The binder covers a strongly basic surface of a DUF7009 family protein from Dyella. The site runs from a helix near the N terminus, across a second helix and its adjoining loop, to an extended segment rich in arginine and lysine near the C terminus. The binder is a nanobody (VHH).

Target sequence: MRVQLEGQSLRLRIDENELARLLEGGSADNRTSLPDGHVEMQQVSLSPRIEWRRESTVLHISLPESEVRALSERLPTRDGLQFSLSTPSGETLQIMFDVDVRDSARKRLHKSSGGDVS

Starting nanobody: QVQLVESGGGLVQPGGSLRLSCAASGFHFYLSAMTWVRQAPGKGPEWIATIYGGGKAQKADSTKGRFTISRDNAKNTLYLQMTSLKPEDTALYYCARNVGYDEDYISYDYRGPGTQVTVSS

Predicted structure:
């Protein structure tokens, strides 16, 4: 899983194998070993609603199963899921979730003409 | 390893029908959009139809109303039902696994070897 944190925006990007694991009741994970000896971990799983829970060094993020499953039914797409969570300070964290569509090393075909386009 | 294997082609008279199958393995078929393409002798490839994992489909105007794309996710199989076949439908038909997104193009990373359809009297 790719995790990108930029100010009040968190982007979670997974591949199709990670998506299959989520839909089967598993998780998608990210682990970073830091120079001070700490380990940062993020774990994404599915639940009925969006949830945020930190437990020791692990950040657990639960995404709504119904929305993730609906996204999976329309792949490939540039669309993702977007969620807003409030902080105790009154700020908002934007969470973006999408699936990698594998844009590299592909053949293209024009829908109206039937020719390959590279 | 991704594999796509087409079957159900053959020789058929004008006005006839065929059902093509594409057996898929080595990937999560139900998460992938799938496409049928045909290539006639001496011509470039022609997009026929695309079907998404949830069953929504897009069809080329040239075969609209005569060809129907479908899928069975439990069997990892893609189908093309062809009816009212014409001599101009003679081509190699192959299935492909969609990747990426574009409004005017389909993109694919794997295709099968194809199955020959010949429409002749």
């Amino acid at each position: 899983m790719r995790v990108q944190l930029e100010g009040q925006s968190l982007r979670l990007r997974i591949d199709e194998n990670e998506l299959a694991r989520l839909l089967e009741g598993g998780s998608a994970d990210n682990r970073t070993s830091l120079p001070d000896g700490h380990v940062e971990m993020q774990q994404v799983s599915l639940s009925p609603r969006i949830e945020w829970r930190r437990e020791s060094t692990v950040l657990h993020i639960s995404l709504p199963e119904s929305e993730v499953r609906a996204l999976s039914e329309r792949l490939p797409t540039r669309d993702g899921l977007q969620f807003s969570l409030s902080t105790p300070s009154g700020e908002t964290l934007q969470i973006m979730f999408d699936v990698d569509v594998r844009d590299s090393a592909r053949k293209r075909l024009h829908k109206s003409s039937g020719g390959d386009v590279s | 390893q991704v594999q796509l294997v087409e079957s159900g082609g053959g020789l058929v008279q004008p006005g006839g029908s065929l059902r093509l199958s594409c057996a898929a393995s080595g990937f999560h078929f139900y998460l992938s959009a799938m496409t049928w393409v045909r290539q006639a002798p001496g011509k470039g490839p022609e997009w026929i139809a695309t079907i998404y994992g949830g069953g929504k489909a897009q069809k080329a105007d040239s075969t609209k109303g005569r060809f129907t794309i479908s899928r069975d996710n439990a069997k990892n199989t893609l189908y093309l039902q062809m009816t009212s076949l014409k001599p101009e439908d003679t081509a190699l038909y192959y299935c492909a696994r969609n990747v990426g997104y574009d409004e005017d193009y389909i993109s694919y990373d794997y295709r099968g070897p194809g199955t020959q359809v010949t429409v002749s009297s």

Numbering is sequential along each chain and follows no antibody scheme. At the start, CDR1 rests on target Asn17, Leu19 and Ala20, and CDR2 meets target Glu73 to Leu75. CDR3 pairs its backbone with target Lys107, Leu109 and Lys111, while framework residues help cover target Leu109.

All structures and binding outcomes here are computational estimates, and none has been measured. Each variant is made from, and compared with, the best design so far, called the incumbent. Mutations are always in the nanobody.

## Variant 1: Leu31Met

Leu31Met in CDR1 is predicted to be severely damaging, so leucine stays. In the incumbent it lies against Leu19 and Ala20 of the target helix, but with methionine the nanobody cannot be placed reliably. Both side chains are hydrophobic, which suggests that this patch needs the compact, branched shape of leucine.

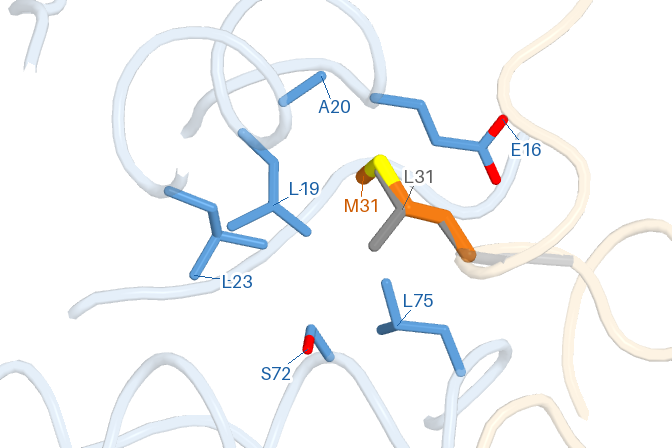
Leu31Met laid onto the incumbent's pose near target Leu19, Ala20 and Leu23, with the old side chain gray, the new one orange and target residues blue. Each close-up shows one of several predicted models, with close polar atoms joined by dashes; some don't hold up in repeat predictions, and the text doesn't count them.

## Variant 2: Asn98Val

Asn98Val in CDR3 ranks better and becomes the incumbent. Both residues sit against target Pro76, so the partner is unchanged. The likely benefit is chemical: valine offers the proline ring a nonpolar surface, whereas the asparagine amide is costly to shield from water.

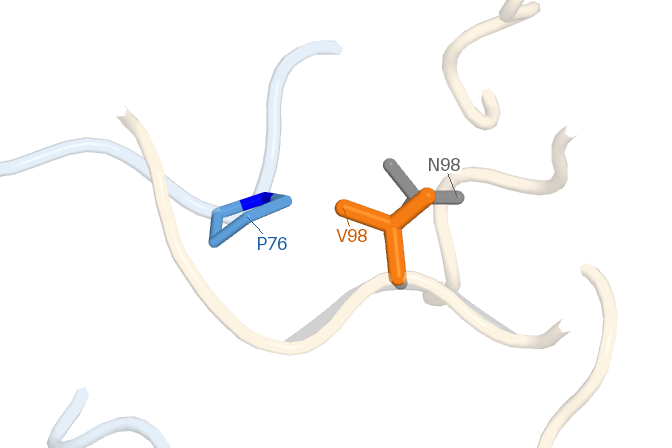
Asn98Val beside target Pro76.

## Variant 3: Gly54Asn

With Gly54Asn in CDR2, computed binding goes down, and glycine is kept. Gly54 makes a main-chain hydrogen bond with target Glu73, while asparagine only leans against that residue. Glycine probably allows a loop geometry that a side chain disturbs.

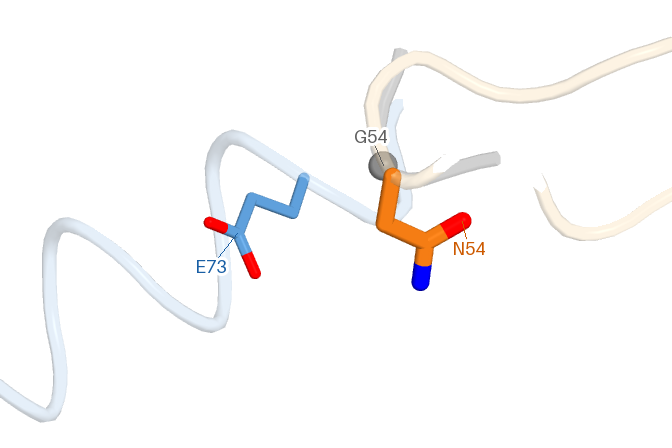
Gly54Asn next to target Glu73.

## Variant 4: Tyr101Trp

Tyr101Trp in CDR3 is predicted to be tolerated, but brings no gain and is not adopted. Tyrosine only grazes target Pro76 and Arg78, and tryptophan finds no lasting contact. A backbone hydrogen bond from binder Gly53 to target Glu73 also disappears without evident cost. Neither ring seems to contribute much.

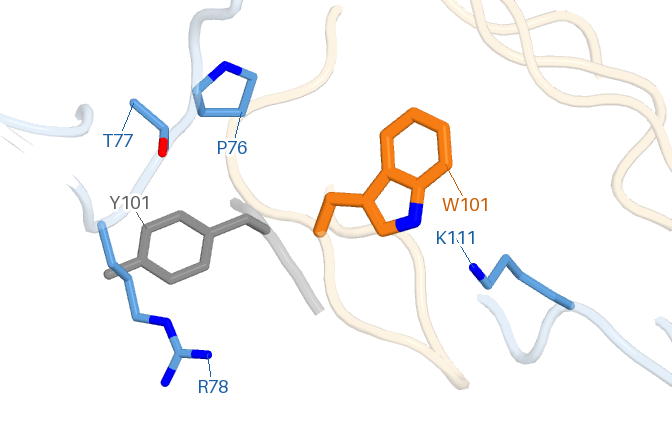
Tyr101Trp with target Pro76, Thr77 and Arg78.

## Variant 5: Tyr30Ser + Val99Leu + Tyr105Asp

Tyr30Ser + Val99Leu + Tyr105Asp ranks far worse and is discarded. In the incumbent, Tyr30 brushes target Ala20 and Leu23, Val99 rests on target Arg106, and Tyr105 covers target Arg108, Leu109 and His110. The variant yields no trustworthy complex. Losing the broad Tyr105 contact is a plausible cause, but the three effects cannot be separated.

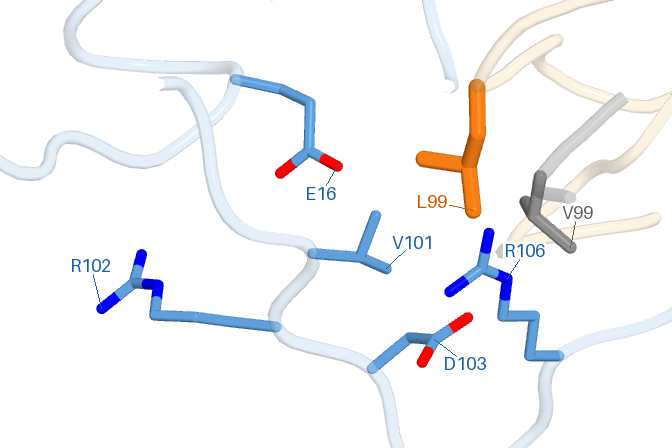
Val99Leu among target Val101, Arg102, Asp103 and Arg106.

## Variant 6: Gln58Glu

Gln58Glu in CDR2 leaves computed binding about level, and glutamine remains. Its hydrogen bond to target Lys111 becomes a salt bridge. The added attraction may be offset by the cost of stripping water from a charged group, a common limit on surface ion pairs.

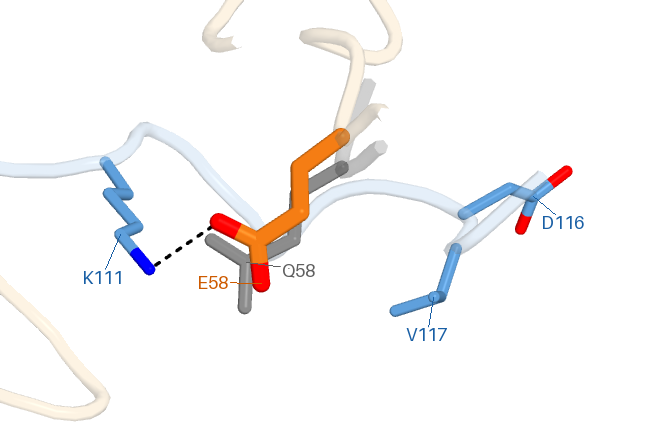
Gln58Glu near target Lys111, Asp116 and Val117.

## Variant 7: His28Ser

Computed binding drops sharply with His28Ser in CDR1, so the incumbent stands. Histidine hydrogen-bonds to target Asn17 and lies against target Ala20, whereas the serine variant has no dependable binding pose. Serine can form hydrogen bonds too, but is probably too small to replace the ring on this helix.

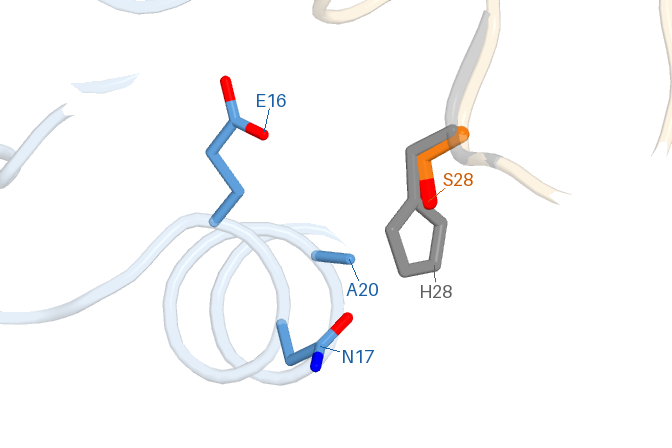
His28Ser laid onto the incumbent's pose beside target Glu16, Asn17 and Ala20.

## Variant 8: Glu103Trp

Glu103Trp in CDR3 is predicted to be damaging and is dropped. Either side chain has only glancing contact with target Lys111, so the contacts do not explain the result. Removing a negative charge near a basic surface is one possible cost.

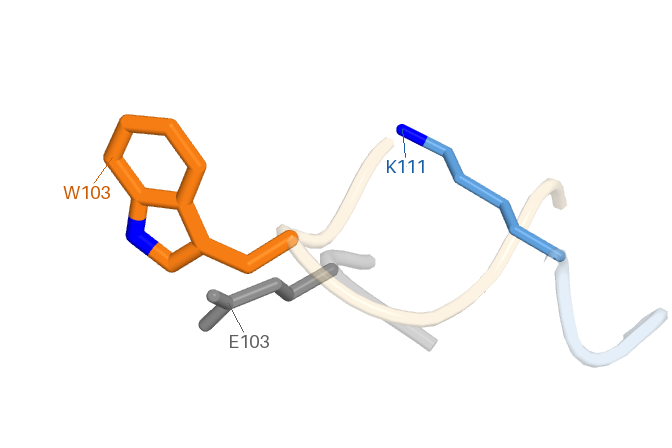
Glu103Trp near target Lys111.

## Variant 9: Gly53Arg + Asp102Glu + Asp104Leu

The combination Gly53Arg + Asp102Glu + Asp104Leu ranks far below the incumbent and is not kept. Beforehand, binder Gly53 bonds to the backbone of target Glu73, and binder Asp102 forms a salt bridge with target Arg108. Both aspartates also make backbone hydrogen bonds with target Lys111. Afterward, no convincing pose emerges. Arginine could crowd the close approach of CDR2, and leucine removes a negative charge, but no single mutation can be blamed.

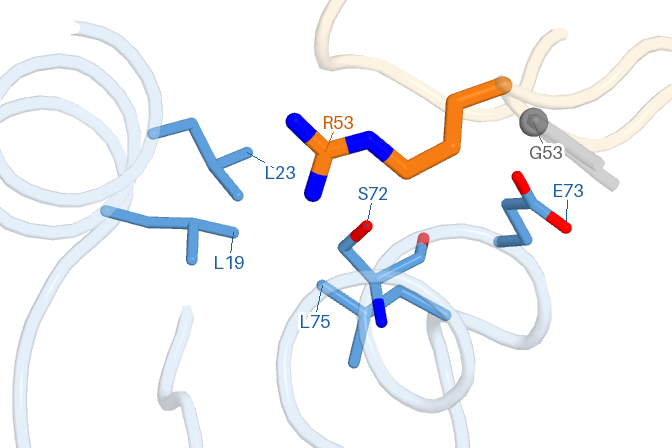
Gly53Arg with target Ser72, Glu73 and Leu75.

## Variant 10: Ala33Gly + Asp104Ser + Ser107Asp

Ala33Gly + Asp104Ser + Ser107Asp ranks about the same, leaving the incumbent in place. In CDR1, Gly33 gains a backbone hydrogen bond with target Leu75, which alanine only skimmed. In CDR3, Ser104 preserves the backbone bond to target Lys111. Asp107 replaces the faint contacts of serine with packing against target Arg106 and Arg108 and a salt bridge to the latter.

Elsewhere, binder His28 reaches target Glu16, and binder Tyr101 bonds to the backbone of target Arg74. However, binder Tyr52 leaves target Arg74 and Leu75, and binder Asp102 loses its bridge to target Arg108. Gains and losses appear to cancel.

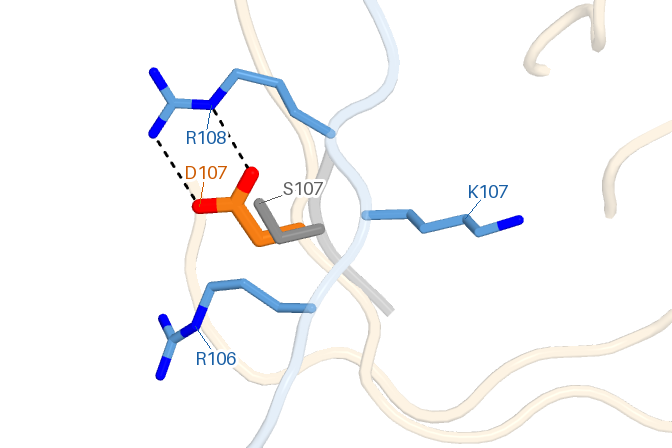
Ser107Asp, one of the three mutations, beside target Arg106, Lys107 and Arg108.

## Variant 11: Ser107Asp

On its own, Ser107Asp is predicted to be advantageous, and it joins Asn98Val in the incumbent. Serine hardly engages target Arg106, Lys107 and Arg108, while aspartate lies against Arg108 and forms a salt bridge with it. Binder Asp102 again gives up its bridge to that arginine, and binder His28 again meets target Glu16.

An acid seems well suited to this run of three basic residues. The comparison also suggests that Ala33Gly, Asp104Ser or the two together masked its benefit in the previous variant.

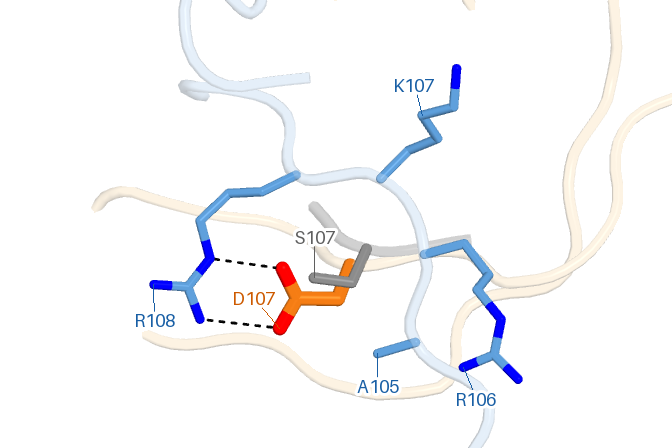
Ser107Asp with target Ala105, Arg106, Lys107 and Arg108.

## Variant 12: Asp107Glu

Computed binding is essentially unchanged by Asp107Glu, so aspartate is retained. The longer glutamate contacts both target Arg106 and Arg108, and its salt bridge moves to Arg106. Binder His28 loses contact with target Glu16, and binder Glu103 loses a backbone hydrogen bond to target Lys111. With two arginines within reach, charge appears to matter more than length.

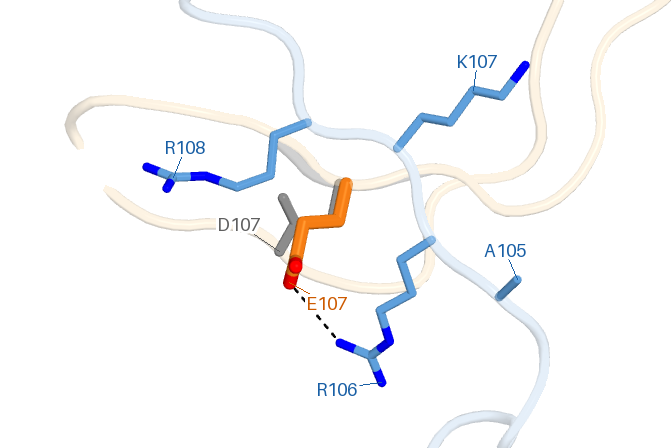
Asp107Glu alongside target Arg106, Lys107 and Arg108.

## Variant 13: His28Tyr + Gly100Phe + Tyr101Leu

Computed binding goes up with His28Tyr + Gly100Phe + Tyr101Leu, and all three are carried forward. Tyr28 lies across target Glu16, Asn17 and Ala20, though without the hydrogen bond histidine made to Asn17. Gly100 scarcely met target Pro76, whereas Phe100 rests on target Arg78. Leu101 touches target Pro76 more lightly than tyrosine did.

Binder Arg97 also settles against target Arg102, while the backbone bond from binder Glu103 to target Lys111 is lost. Aromatic rings pair well with arginine, making Phe100 a plausible contributor, but the gain can only be assigned to the set.

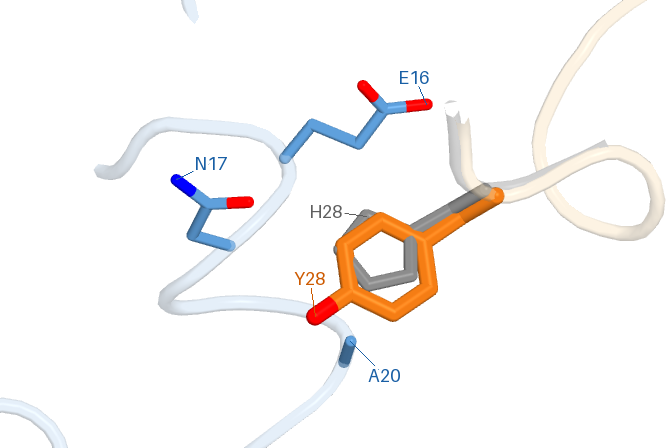
His28Tyr against target Glu16, Asn17 and Ala20.

## Variant 14: Tyr28Thr

Tyr28Thr is predicted to be strongly damaging, and tyrosine stays. Threonine no longer reaches target Glu16 and only brushes target Asn17 and Ala20. Taken with the serine result, this suggests that position 28 needs a broad ring over the helix, which histidine and tyrosine both supply.

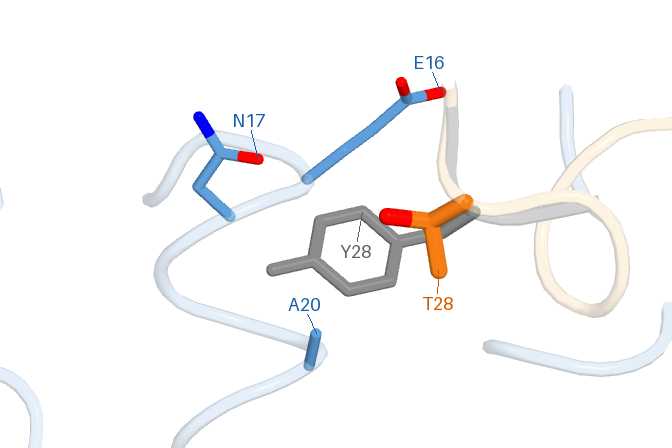
Tyr28Thr with target Glu16, Asn17 and Ala20.

## Variant 15: Gly54Tyr + Ile106Ala + Asp107Thr

Gly54Tyr + Ile106Ala + Asp107Thr ranks much worse and is set aside. In the incumbent, Gly54 bonds to the backbone of target Glu73, Ile106 pairs with the backbone of target Leu109 and leans on target Lys111, and Asp107 bridges to target Arg108. The variant's placement is too uncertain to read contacts from. Crowding in CDR2, reduced packing and the missing charge could each contribute.

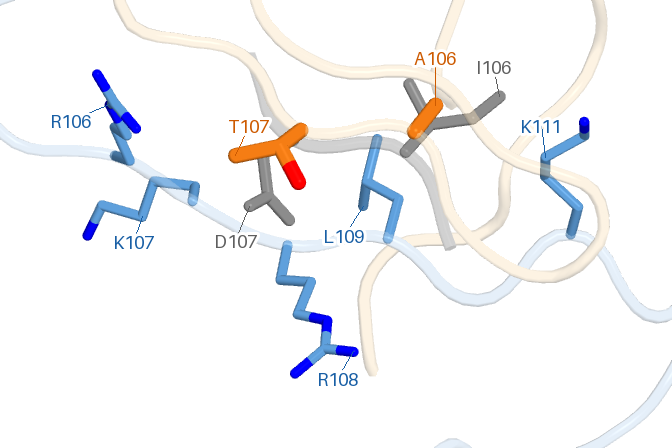
Ile106Ala + Asp107Thr near target Arg106, Arg108, Leu109 and Lys111.

## Variant 16: Asp109Leu

Asp109Leu in CDR3 sends computed binding steeply down and is rejected. Aspartate hydrogen-bonds to target Ser104, while leucine instead presses against target Asp103 and Arg106. Binder Arg97 also leaves target Arg102 for a salt bridge with target Glu16, which looks favorable but does not rescue the variant. The likely problem is a hydrophobic group replacing an acid in polar, largely basic surroundings.

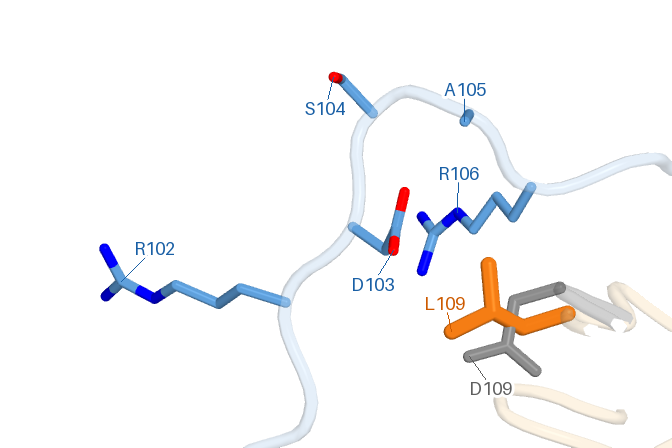
Asp109Leu among target Arg102, Asp103, Ser104 and Arg106.

## The resulting design

The overall best is variant 13, which carries His28Tyr + Asn98Val + Gly100Phe + Tyr101Leu + Ser107Asp. It ranks far better than the start, and its interface is predicted with moderate confidence.

Final nanobody: QVQLVESGGGLVQPGGSLRLSCAASGFYFYLSAMTWVRQAPGKGPEWIATIYGGGKAQKADSTKGRFTISRDNAKNTLYLQMTSLKPEDTALYYCARVVFLDEDYIDYDYRGPGTQVTVSS

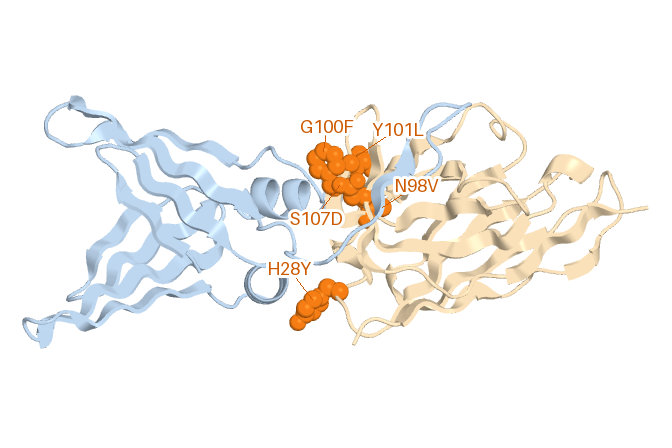
The whole final complex, with the target pale blue, the nanobody pale orange and side chains that differ from the start as orange spheres.

## What this target wants

On the target's N-terminal helix, the predictions favor a ring at binder position 28 and leucine at 31. Near target Glu73, they favor glycine at binder 54, with its backbone hydrogen bond. Binder Val98 suits target Pro76, and binder Phe100 covers target Arg78, although it was only assessed alongside other mutations.

Along the basic segment, the favored design preserves backbone pairing through binder positions 104, 106 and 108, together with the packing of binder Tyr105 and Ile106. Either acid serves at binder 107, and aspartate is much preferred to leucine at 109. Extra negative charge is not rewarded everywhere, as binder position 58 shows.

The predictions argue against small polar residues at binder 28, methionine at 31, an added side chain at 54, and hydrophobic replacements for the binder's acids at 103 and 109.